The target is an integrase from Pseudomonadota, possibly a single domain of it: MIRFGPHIRLTRRETERFKLITDLEPVGIRTLADLDAYIAQCKAHYWGVSRDTQFLHWLIDREYQKCRSAA

The starting antibody Fv, with heavy (HC) and light (LC) chains each numbered sequentially: VH: QVQLVQSGAEVKKPGSSVKVSCKASGGSFSKYLISWVRQAPGQGLEYLGYILALVDVTNYNEKFKGRVTITADKSTSTAYMELSSLRSEDTAVYYCARDGNLHSLGEYALDVWGQGTMVTVSS VL: DVVMTQSPLSLPVTLGQPASISCRSSQSLLDSDGNNWLNWFQQRPGQSPRRLIYKASNRDSGVPDRFSGSGSGTDFTLKISRVEAEDVGVYYCMQSRQMLLTFGQGTKLEIK

Here is the predicted structure of the unmutated complex.
Amino acid sequence: MIRFGPHIRLTRRETERFKLITDLEPVGIRTLADLDAYIAQCKAHYWGVSRDTQFLHWLIDREYQKCRSAA
Amino acid sequence: QVQLVQSGAEVKKPGSSVKVSCKASGGSFSKYLISWVRQAPGQGLEYLGYILALVDVTNYNEKFKGRVTITADKSTSTAYMELSSLRSEDTAVYYCARDGNLHSLGEYALDVWGQGTMVTVSS
Amino acid sequence: DVVMTQSPLSLPVTLGQPASISCRSSQSLLDSDGNNWLNWFQQRPGQSPRRLIYKASNRDSGVPDRFSGSGSGTDFTLKISRVEAEDVGVYYCMQSRQMLLTFGQGTKLEIK
């Protein structure tokens, strides 16, 4: 992700990967708080504790960490 | 309806490698996990690992980590399992199976199976 | 790793009689939502495994109602109310609570 002061922007690739993984497009992501809220929204949408749900949550977190590392 | 078709039987020498293919049809290949399971003659089932082709994520049974490599080609809807440094105890039928669906909850562990690929390791 | 233990390993049964196969896990398969992540598979001679039961007690589509699963936590049972000739094969339990899937040793059902 791209940082400029207190603000961020997801790259096109990052946006596309989140949409592919979650089927929920990240829109209006301007701060880390916006990104955190989007992650929380995705996990609330795919709720539960099944093996498949745990895998999806793990995958979302992995993509989040990649975004944070690329800053 | 998802169908999984595997490559044909193989005879290999100890120390070599084998690569088994698993072609999926009738579904959204990239969105589900393809798992690999093997069965030695007269023995039980043993899980090897999986791939999610959508984002090229793999995970392996620690017993086989370092010898097993699972890959996928989204353009051909085909998963591959490669086992290296083959030994006689690797003689088995190797199965691919559908493990889970990325956006579906709760019911999918190994619900569709390929026909199996016999791999024989002998000198 | 979750160790799955089946009994018996060999089960000769007379046609038309009931059969029962037990499966025990080394860890609870019951999650906080109340689901038991235990699956049963049938492998007929010369065929790929076929899933019969998921989440301990739910039959897959096309599985005859003479097959039933029960149990919770660490102890599970597959029952066949009346064994038919086509039921010959090996039956496996498998846990799917953890990402590393593990199987029981198998139970060979034979007609005596």

Every structure here is predicted, and every verdict on binding is calculated from those models rather than measured.

## Trial 1: LC W37N

LC Trp37 rests against target Ser50. What happens when the much smaller asparagine takes its place?

Result: Predicted binding is essentially unchanged. Asn37 makes no lasting contact with the target, which suggests that the contact with Ser50 contributes little. The starting sequence remains the working design.

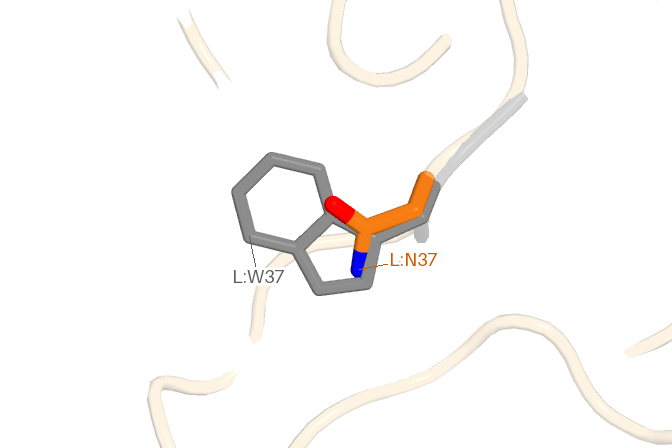
LC W37N, with the earlier binder laid onto the new pose and no target residue near enough to draw; close-ups show old side chains in gray, new ones in orange and target residues in blue. Only one of the repeated predictions is pictured each time, with dashes for its possible hydrogen bonds; the text counts only contacts that most of the models share.

## Trial 2: LC S96H

LC Ser96 only grazes target Arg51. How does histidine fare here?

Result: The calculation disfavors it, and serine stays. His96 lies against Arg51 and hydrogen-bonds to it, but among other shifts, the salt bridge from HC Asp99 to Arg51 disappears. The ring may gain its contacts at the expense of a more valuable charge pair.

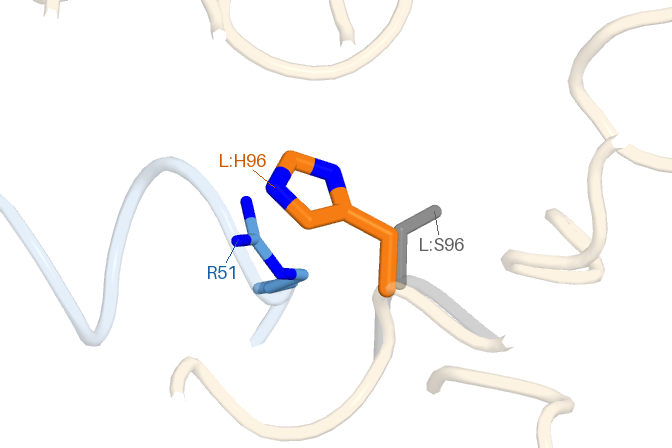
LC S96H beside target Arg51, with the earlier binder laid onto the new pose.

## Trial 3: HC L102I

HC Leu102 sits against the hydrophobic target residues Ile21, Phe55 and Leu56. Does switching to its isomer, isoleucine, matter?

Result: Predicted binding is improved, and L102I enters the working design. Ile102 keeps Phe55 and Leu56 but gives up Ile21. The contacts alone do not explain the gain; branching nearer the backbone may suit the loop's shape.

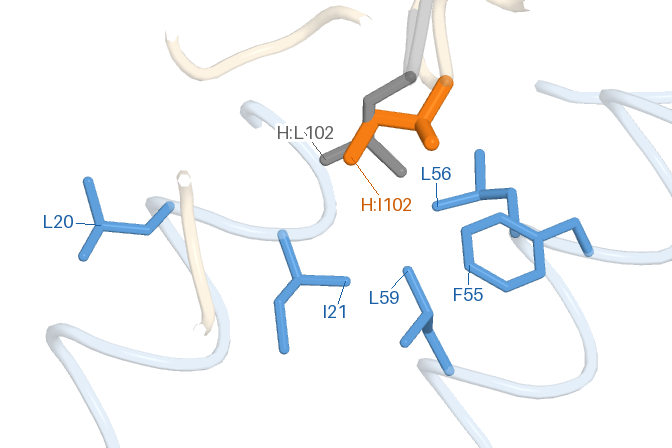
HC L102I among target Leu20, Ile21, Phe55, Leu56 and Leu59.

## Trial 4: LC D33W

In the working design, LC Asp33 brushes the target loop at Trp47, Gly48 and Val49. What does tryptophan do there?

Result: The replacement is predicted to be harmful and is dropped. Trp33 makes fuller contact with the same loop, so the contacts offer no clear cause. Perhaps this site suits a small, well-hydrated side chain better than a large ring.

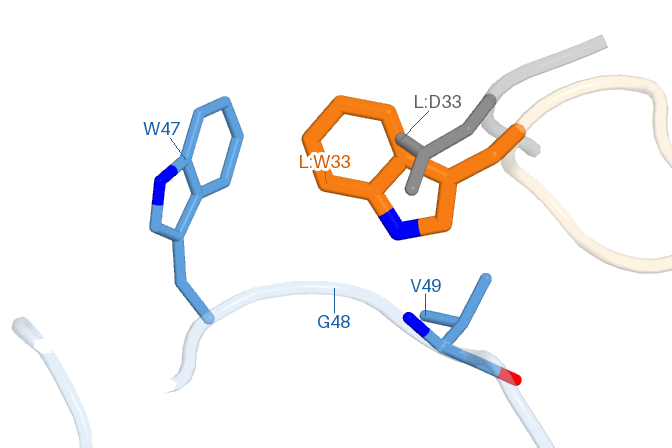
LC D33W near target Trp47, Gly48 and Val49.

## Trial 5: HC H103R + LC S96Y

HC His103 hydrogen-bonds to the target's Ile21 backbone and to Asp23, and lies against Asp23 and Tyr46. LC Ser96 skims target Arg51. What follows from arginine and tyrosine, respectively?

Result: Predicted binding is greatly reduced, and neither is kept. Arg103 retains the backbone bond and forms a salt bridge with Asp23, but leaves Tyr46. Tyr96 engages Arg51. Meanwhile, the salt bridges from HC Lys31 to Asp23 and HC Asp99 to Arg51 vanish. Each newcomer may displace an existing partner, though their effects cannot be separated.

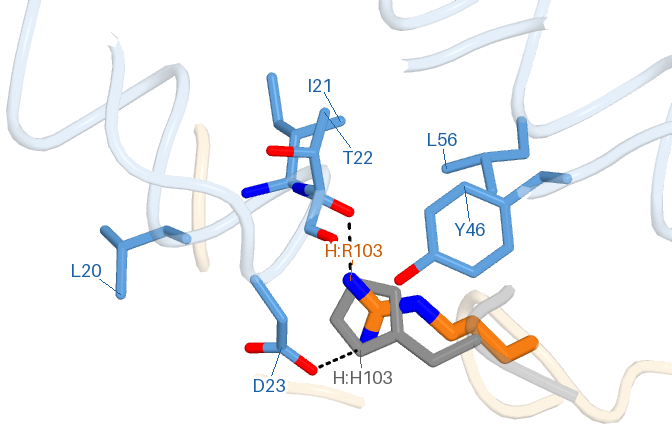
HC H103R with target Leu20, Ile21, Thr22, Asp23, Tyr46 and Leu56.

## Trial 6: HC L54F

HC Leu54 meets Leu20 on a target helix. How does phenylalanine, also hydrophobic, compare?

Result: It is strongly disfavored by the calculation, so leucine stays. The complex cannot be modelled with confidence, leaving no reliable contacts to interpret. A rigid ring may not fit where leucine does.

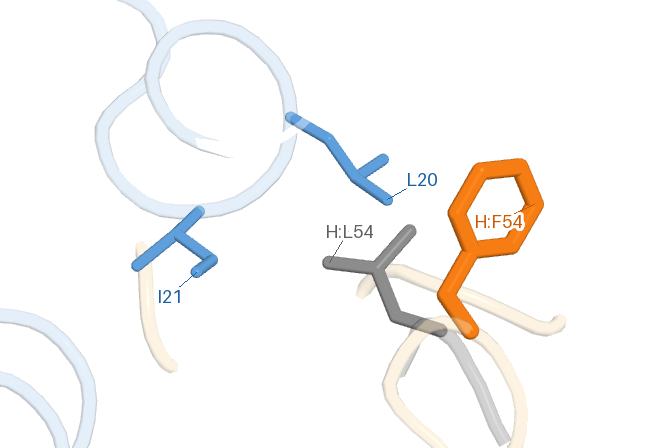
HC L54F near target Leu20 and Ile21.

## Trial 7: LC S96V + LC Q98D

LC Ser96 lies at the fringe of target Arg51, and LC Gln98 makes a backbone hydrogen bond to that arginine. What if they become valine and aspartate?

Result: The calculation favors the pair, and both join the working design. Val96 settles against Arg51, while Asp98 only grazes it. LC Met99 loses its backbone bond to Arg51, and HC Leu105 gains contact with target Thr53. Compact packing or extra negative charge near the arginine could help, but neither replacement is tested alone.

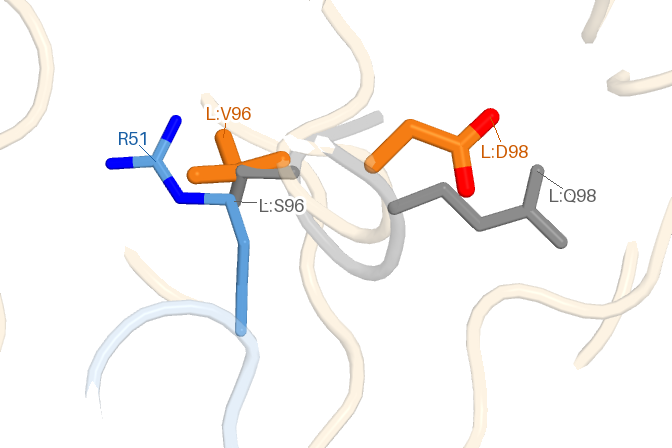
LC S96V + LC Q98D around target Arg51.

## Trial 8: HC L33V + HC L54M

HC Leu33 contacts target Phe55, and HC Leu54 contacts target Leu20. What comes of a shorter valine at 33 and a more flexible methionine at 54?

Result: Together they are predicted to be very harmful, and both leucines stay. Met54 still reaches Leu20, but Val33 scarcely reaches Phe55, and HC Val57 loses that ring too. Looser packing around Phe55 is a plausible cause, although methionine may share the blame.

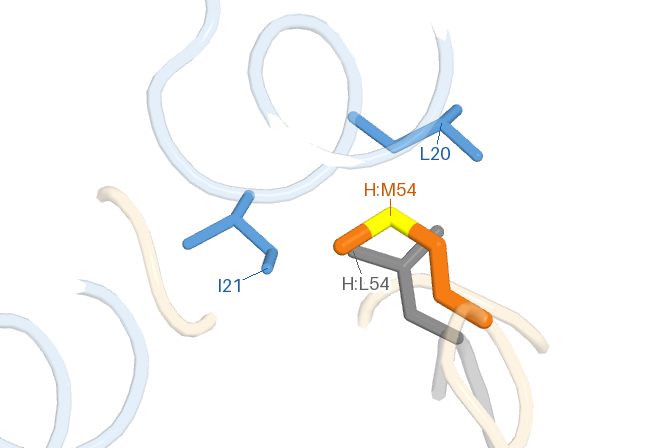
HC L54M beside target Leu20 and Ile21.

## Trial 9: HC L105P

HC Leu105 lies against target Tyr46, Asp52 and Thr53. What is the effect of proline in this CDR-H3 position?

Result: Proline is predicted to be helpful and is carried forward. It touches target Ser50, Asp52 and Thr53 only lightly, while HC His103 gains contact with Tyr46. Because proline restricts the backbone, the benefit may come from shaping the loop and positioning its neighbors.

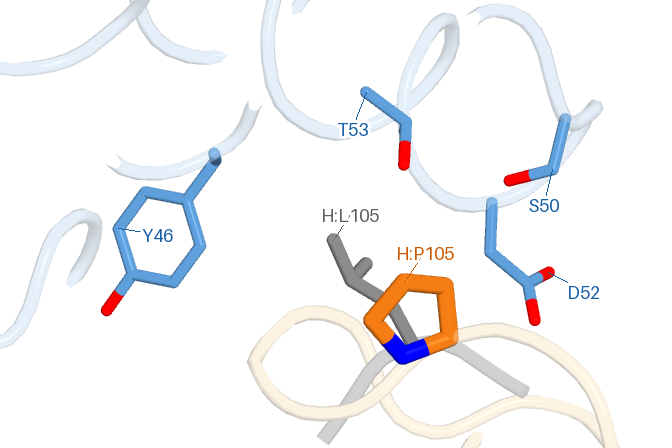
HC L105P with target Tyr46, Ser50, Asp52 and Thr53.

## Trial 10: HC G100K + LC L101N

HC Gly100 makes slight contact with target Arg51 and Asp52, and LC Leu101 now just brushes Arg51. How do lysine and asparagine, respectively, perform?

Result: Predicted binding is sharply reduced, no dependable pose emerges, and the pair is dropped. Lysine might crowd the loop or repel Arg51, but removing the leucine could matter as much.

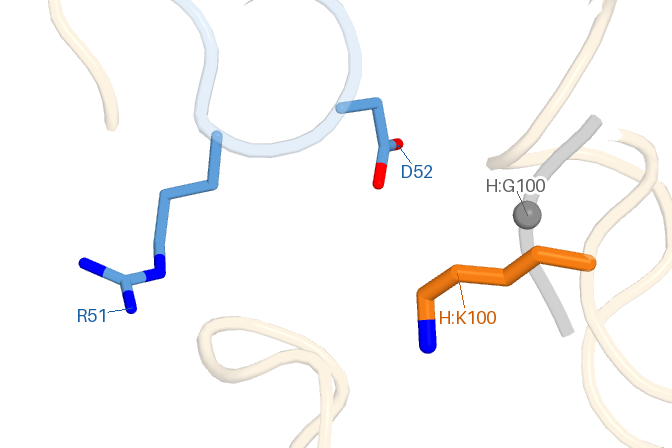
HC G100K near target Arg51 and Asp52.

## Trial 11: HC A109I

HC Ala109 is at the edge of contact with target Arg51. What does the larger isoleucine change?

Result: The replacement is disfavored by the calculation, and alanine stays. Ile109 only skims Arg51 and Asp52. HC Pro105 and Gly106 gain contacts with target Asp52, but LC Val96 loses Arg51 and LC Asp33 loses target Val49. The added bulk seems to shift nearby loops while contributing little itself.

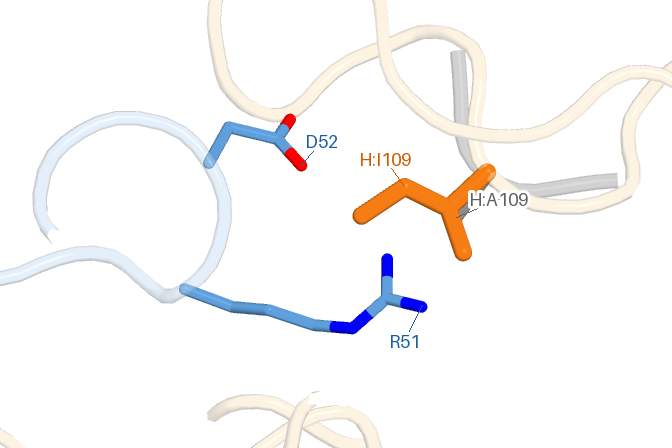
HC A109I near target Arg51 and Asp52.

## Trial 12: HC L54R

HC Leu54 makes a nonpolar contact with target Leu20. How does a long, positively charged arginine compare?

Result: Predicted binding is reduced, so the working design keeps leucine. Arg54 still lies against Leu20, hydrogen-bonds to its backbone and forms a salt bridge with target Asp23. Next door, HC Val55 trades target Ile21 for Arg17. The polar gains may not repay the altered packing and the cost of stripping water from a charge.

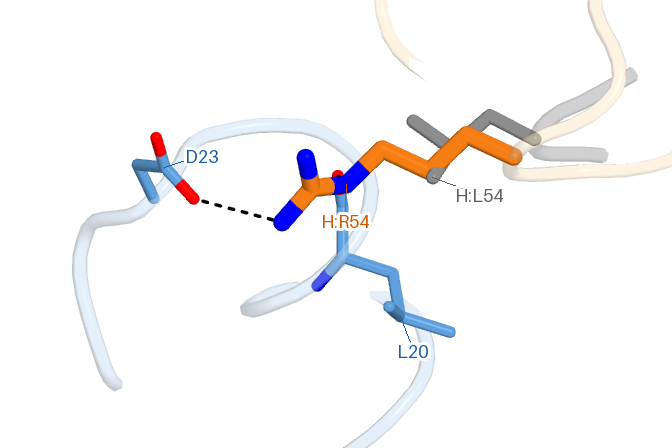
HC L54R with target Leu20 and Asp23.

## Trial 13: HC K31H + LC W37Q

HC Lys31 forms a salt bridge with target Asp23, and LC Trp37 rests on target Ser50. What happens with histidine and glutamine in their places?

Result: The calculation strongly disfavors the pair, and it is set aside. Neither new residue holds a stable target contact, and HC His103 also loses Asp23. Since W37N is predicted to be harmless in trial 1, the missing salt bridge is the likelier cause, though K31H is not isolated.

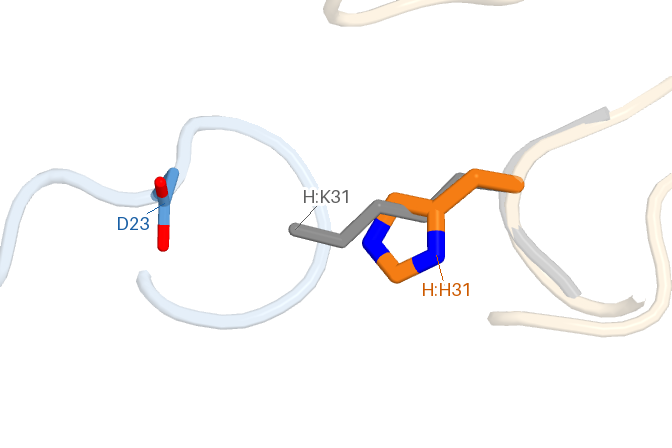
HC K31H and target Asp23.

## Trial 14: LC L101A

LC Leu101 has only marginal contact with target Arg51. Does trimming it to alanine make a difference?

Result: Predicted binding is greatly reduced, and leucine is retained. Ala101 has no lasting target contact, LC Val96 loses Arg51, and HC Lys31 loses its salt bridge to target Asp23. Leucine's own light contact hardly explains so large an effect; it may instead support the binding loops.

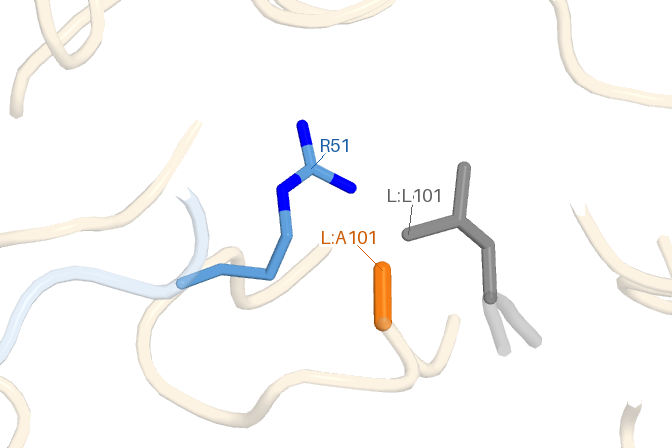
LC L101A and target Arg51.

## Trial 15: HC D99Y + HC H103L

HC Asp99 pairs with the charge of target Arg51. HC His103 hydrogen-bonds to the target's Ile21 backbone and nestles against Ile21, Thr22, Asp23 and Tyr46. What if they become tyrosine and leucine?

Result: The combination is predicted to be very harmful and is not kept. The pose is too uncertain to read. Tyrosine lacks the negative charge and leucine's side chain cannot hydrogen-bond, so either or both could be responsible.

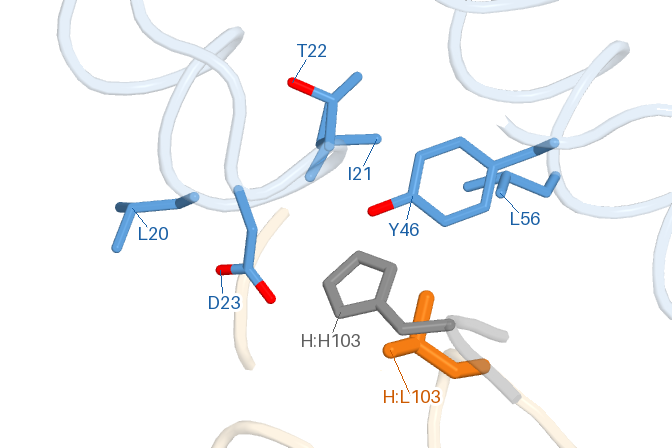
HC H103L with target Leu20, Ile21, Thr22, Asp23, Tyr46 and Leu56.

## Trial 16: LC V96W

LC Val96 sits against target Arg51. How does tryptophan do in the same spot?

Result: It is heavily disfavored by the calculation, and valine stays. Trp96 reaches target Arg51 and Asp52, but HC Lys31, Val57 and His103 lose target Asp23, Phe55 and Tyr46, respectively. Alongside the histidine and tyrosine variants, this suggests that a ring here pushes other parts of the interface out of place.

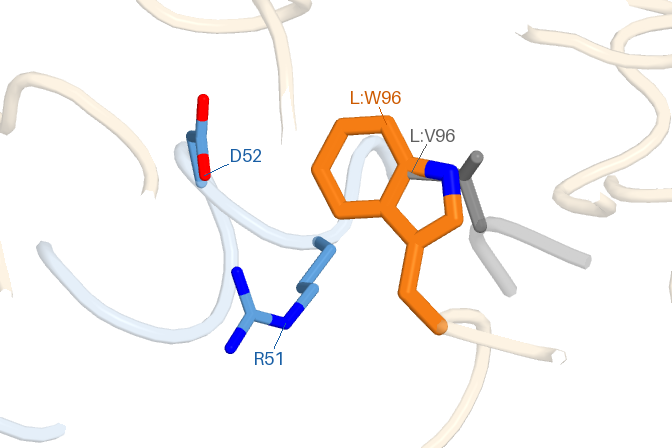
LC V96W beside target Arg51 and Asp52.

## Trial 17: HC D99N

HC Asp99 makes a salt bridge with target Arg51. What is the effect of asparagine, similar in shape but neutral?

Result: Predicted binding is sharply reduced, and aspartate stays. The binder can no longer be placed reliably on the target. With size nearly unchanged, the lost negative charge is the most likely reason.

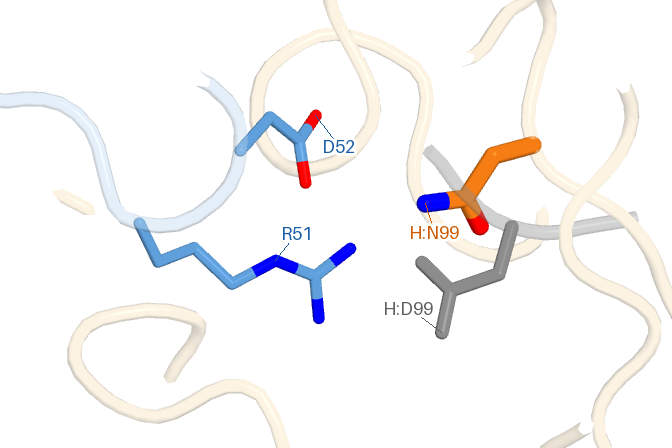
HC D99N near target Arg51 and Asp52, with the variant laid onto the earlier design's pose.

## The final design

The best design of the series carries HC L102I + HC L105P + LC S96V + LC Q98D. The calculation strongly favors it over the start, and its interface is modelled with confidence.

Its sequence: VH: QVQLVQSGAEVKKPGSSVKVSCKASGGSFSKYLISWVRQAPGQGLEYLGYILALVDVTNYNEKFKGRVTITADKSTSTAYMELSSLRSEDTAVYYCARDGNIHSPGEYALDVWGQGTMVTVSS VL: DVVMTQSPLSLPVTLGQPASISCRSSQSLLDSDGNNWLNWFQQRPGQSPRRLIYKASNRDSGVPDRFSGSGSGTDFTLKISRVEAEDVGVYYCMQVRDMLLTFGQGTKLEIK

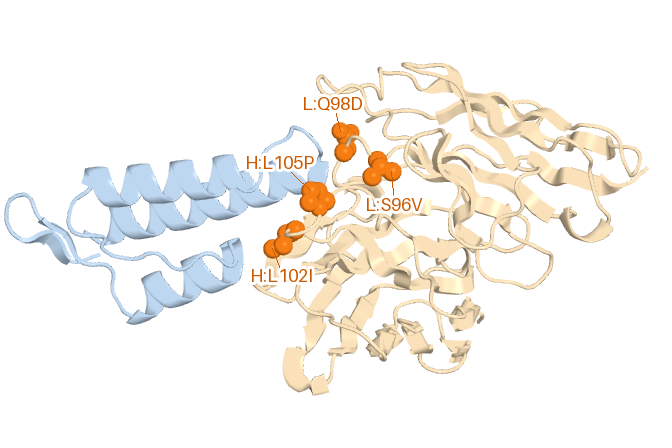
The whole final complex, with the target in pale blue, the binder in pale orange and the side chains that differ from the start as orange spheres.

## What this target wants

At target Arg51, the predictions favor a negative charge from HC Asp99, with nonpolar contact from LC Val96 and Met99. Valine at LC 96 is favored together with aspartate at LC 98. Leucine is preferred to alanine at LC 101 despite making little direct contact.

On the target's helices, the models favor closely fitted hydrophobic side chains. HC Leu33, Tyr50, Leu52, Val57 and Ile102 gather with LC Met99 around target Phe55, while HC Leu54 and Val55 cover target Leu20 and Ile21. Beside this patch, they favor keeping the positive HC Lys31 opposite target Asp23, and HC His103 hydrogen-bonded to the Ile21 backbone. Proline at HC 105 may help hold that histidine in place.

The predictions argue against neutralizing HC Asp99, placing rings at LC 96, putting tryptophan at LC 33 or isoleucine at HC 109, and exchanging HC Leu54 for longer or aromatic side chains. Several of these replacements add local contacts yet reduce predicted binding, so the calculation tends to favor side chains that fit without disturbing the existing salt bridges and hydrophobic packing.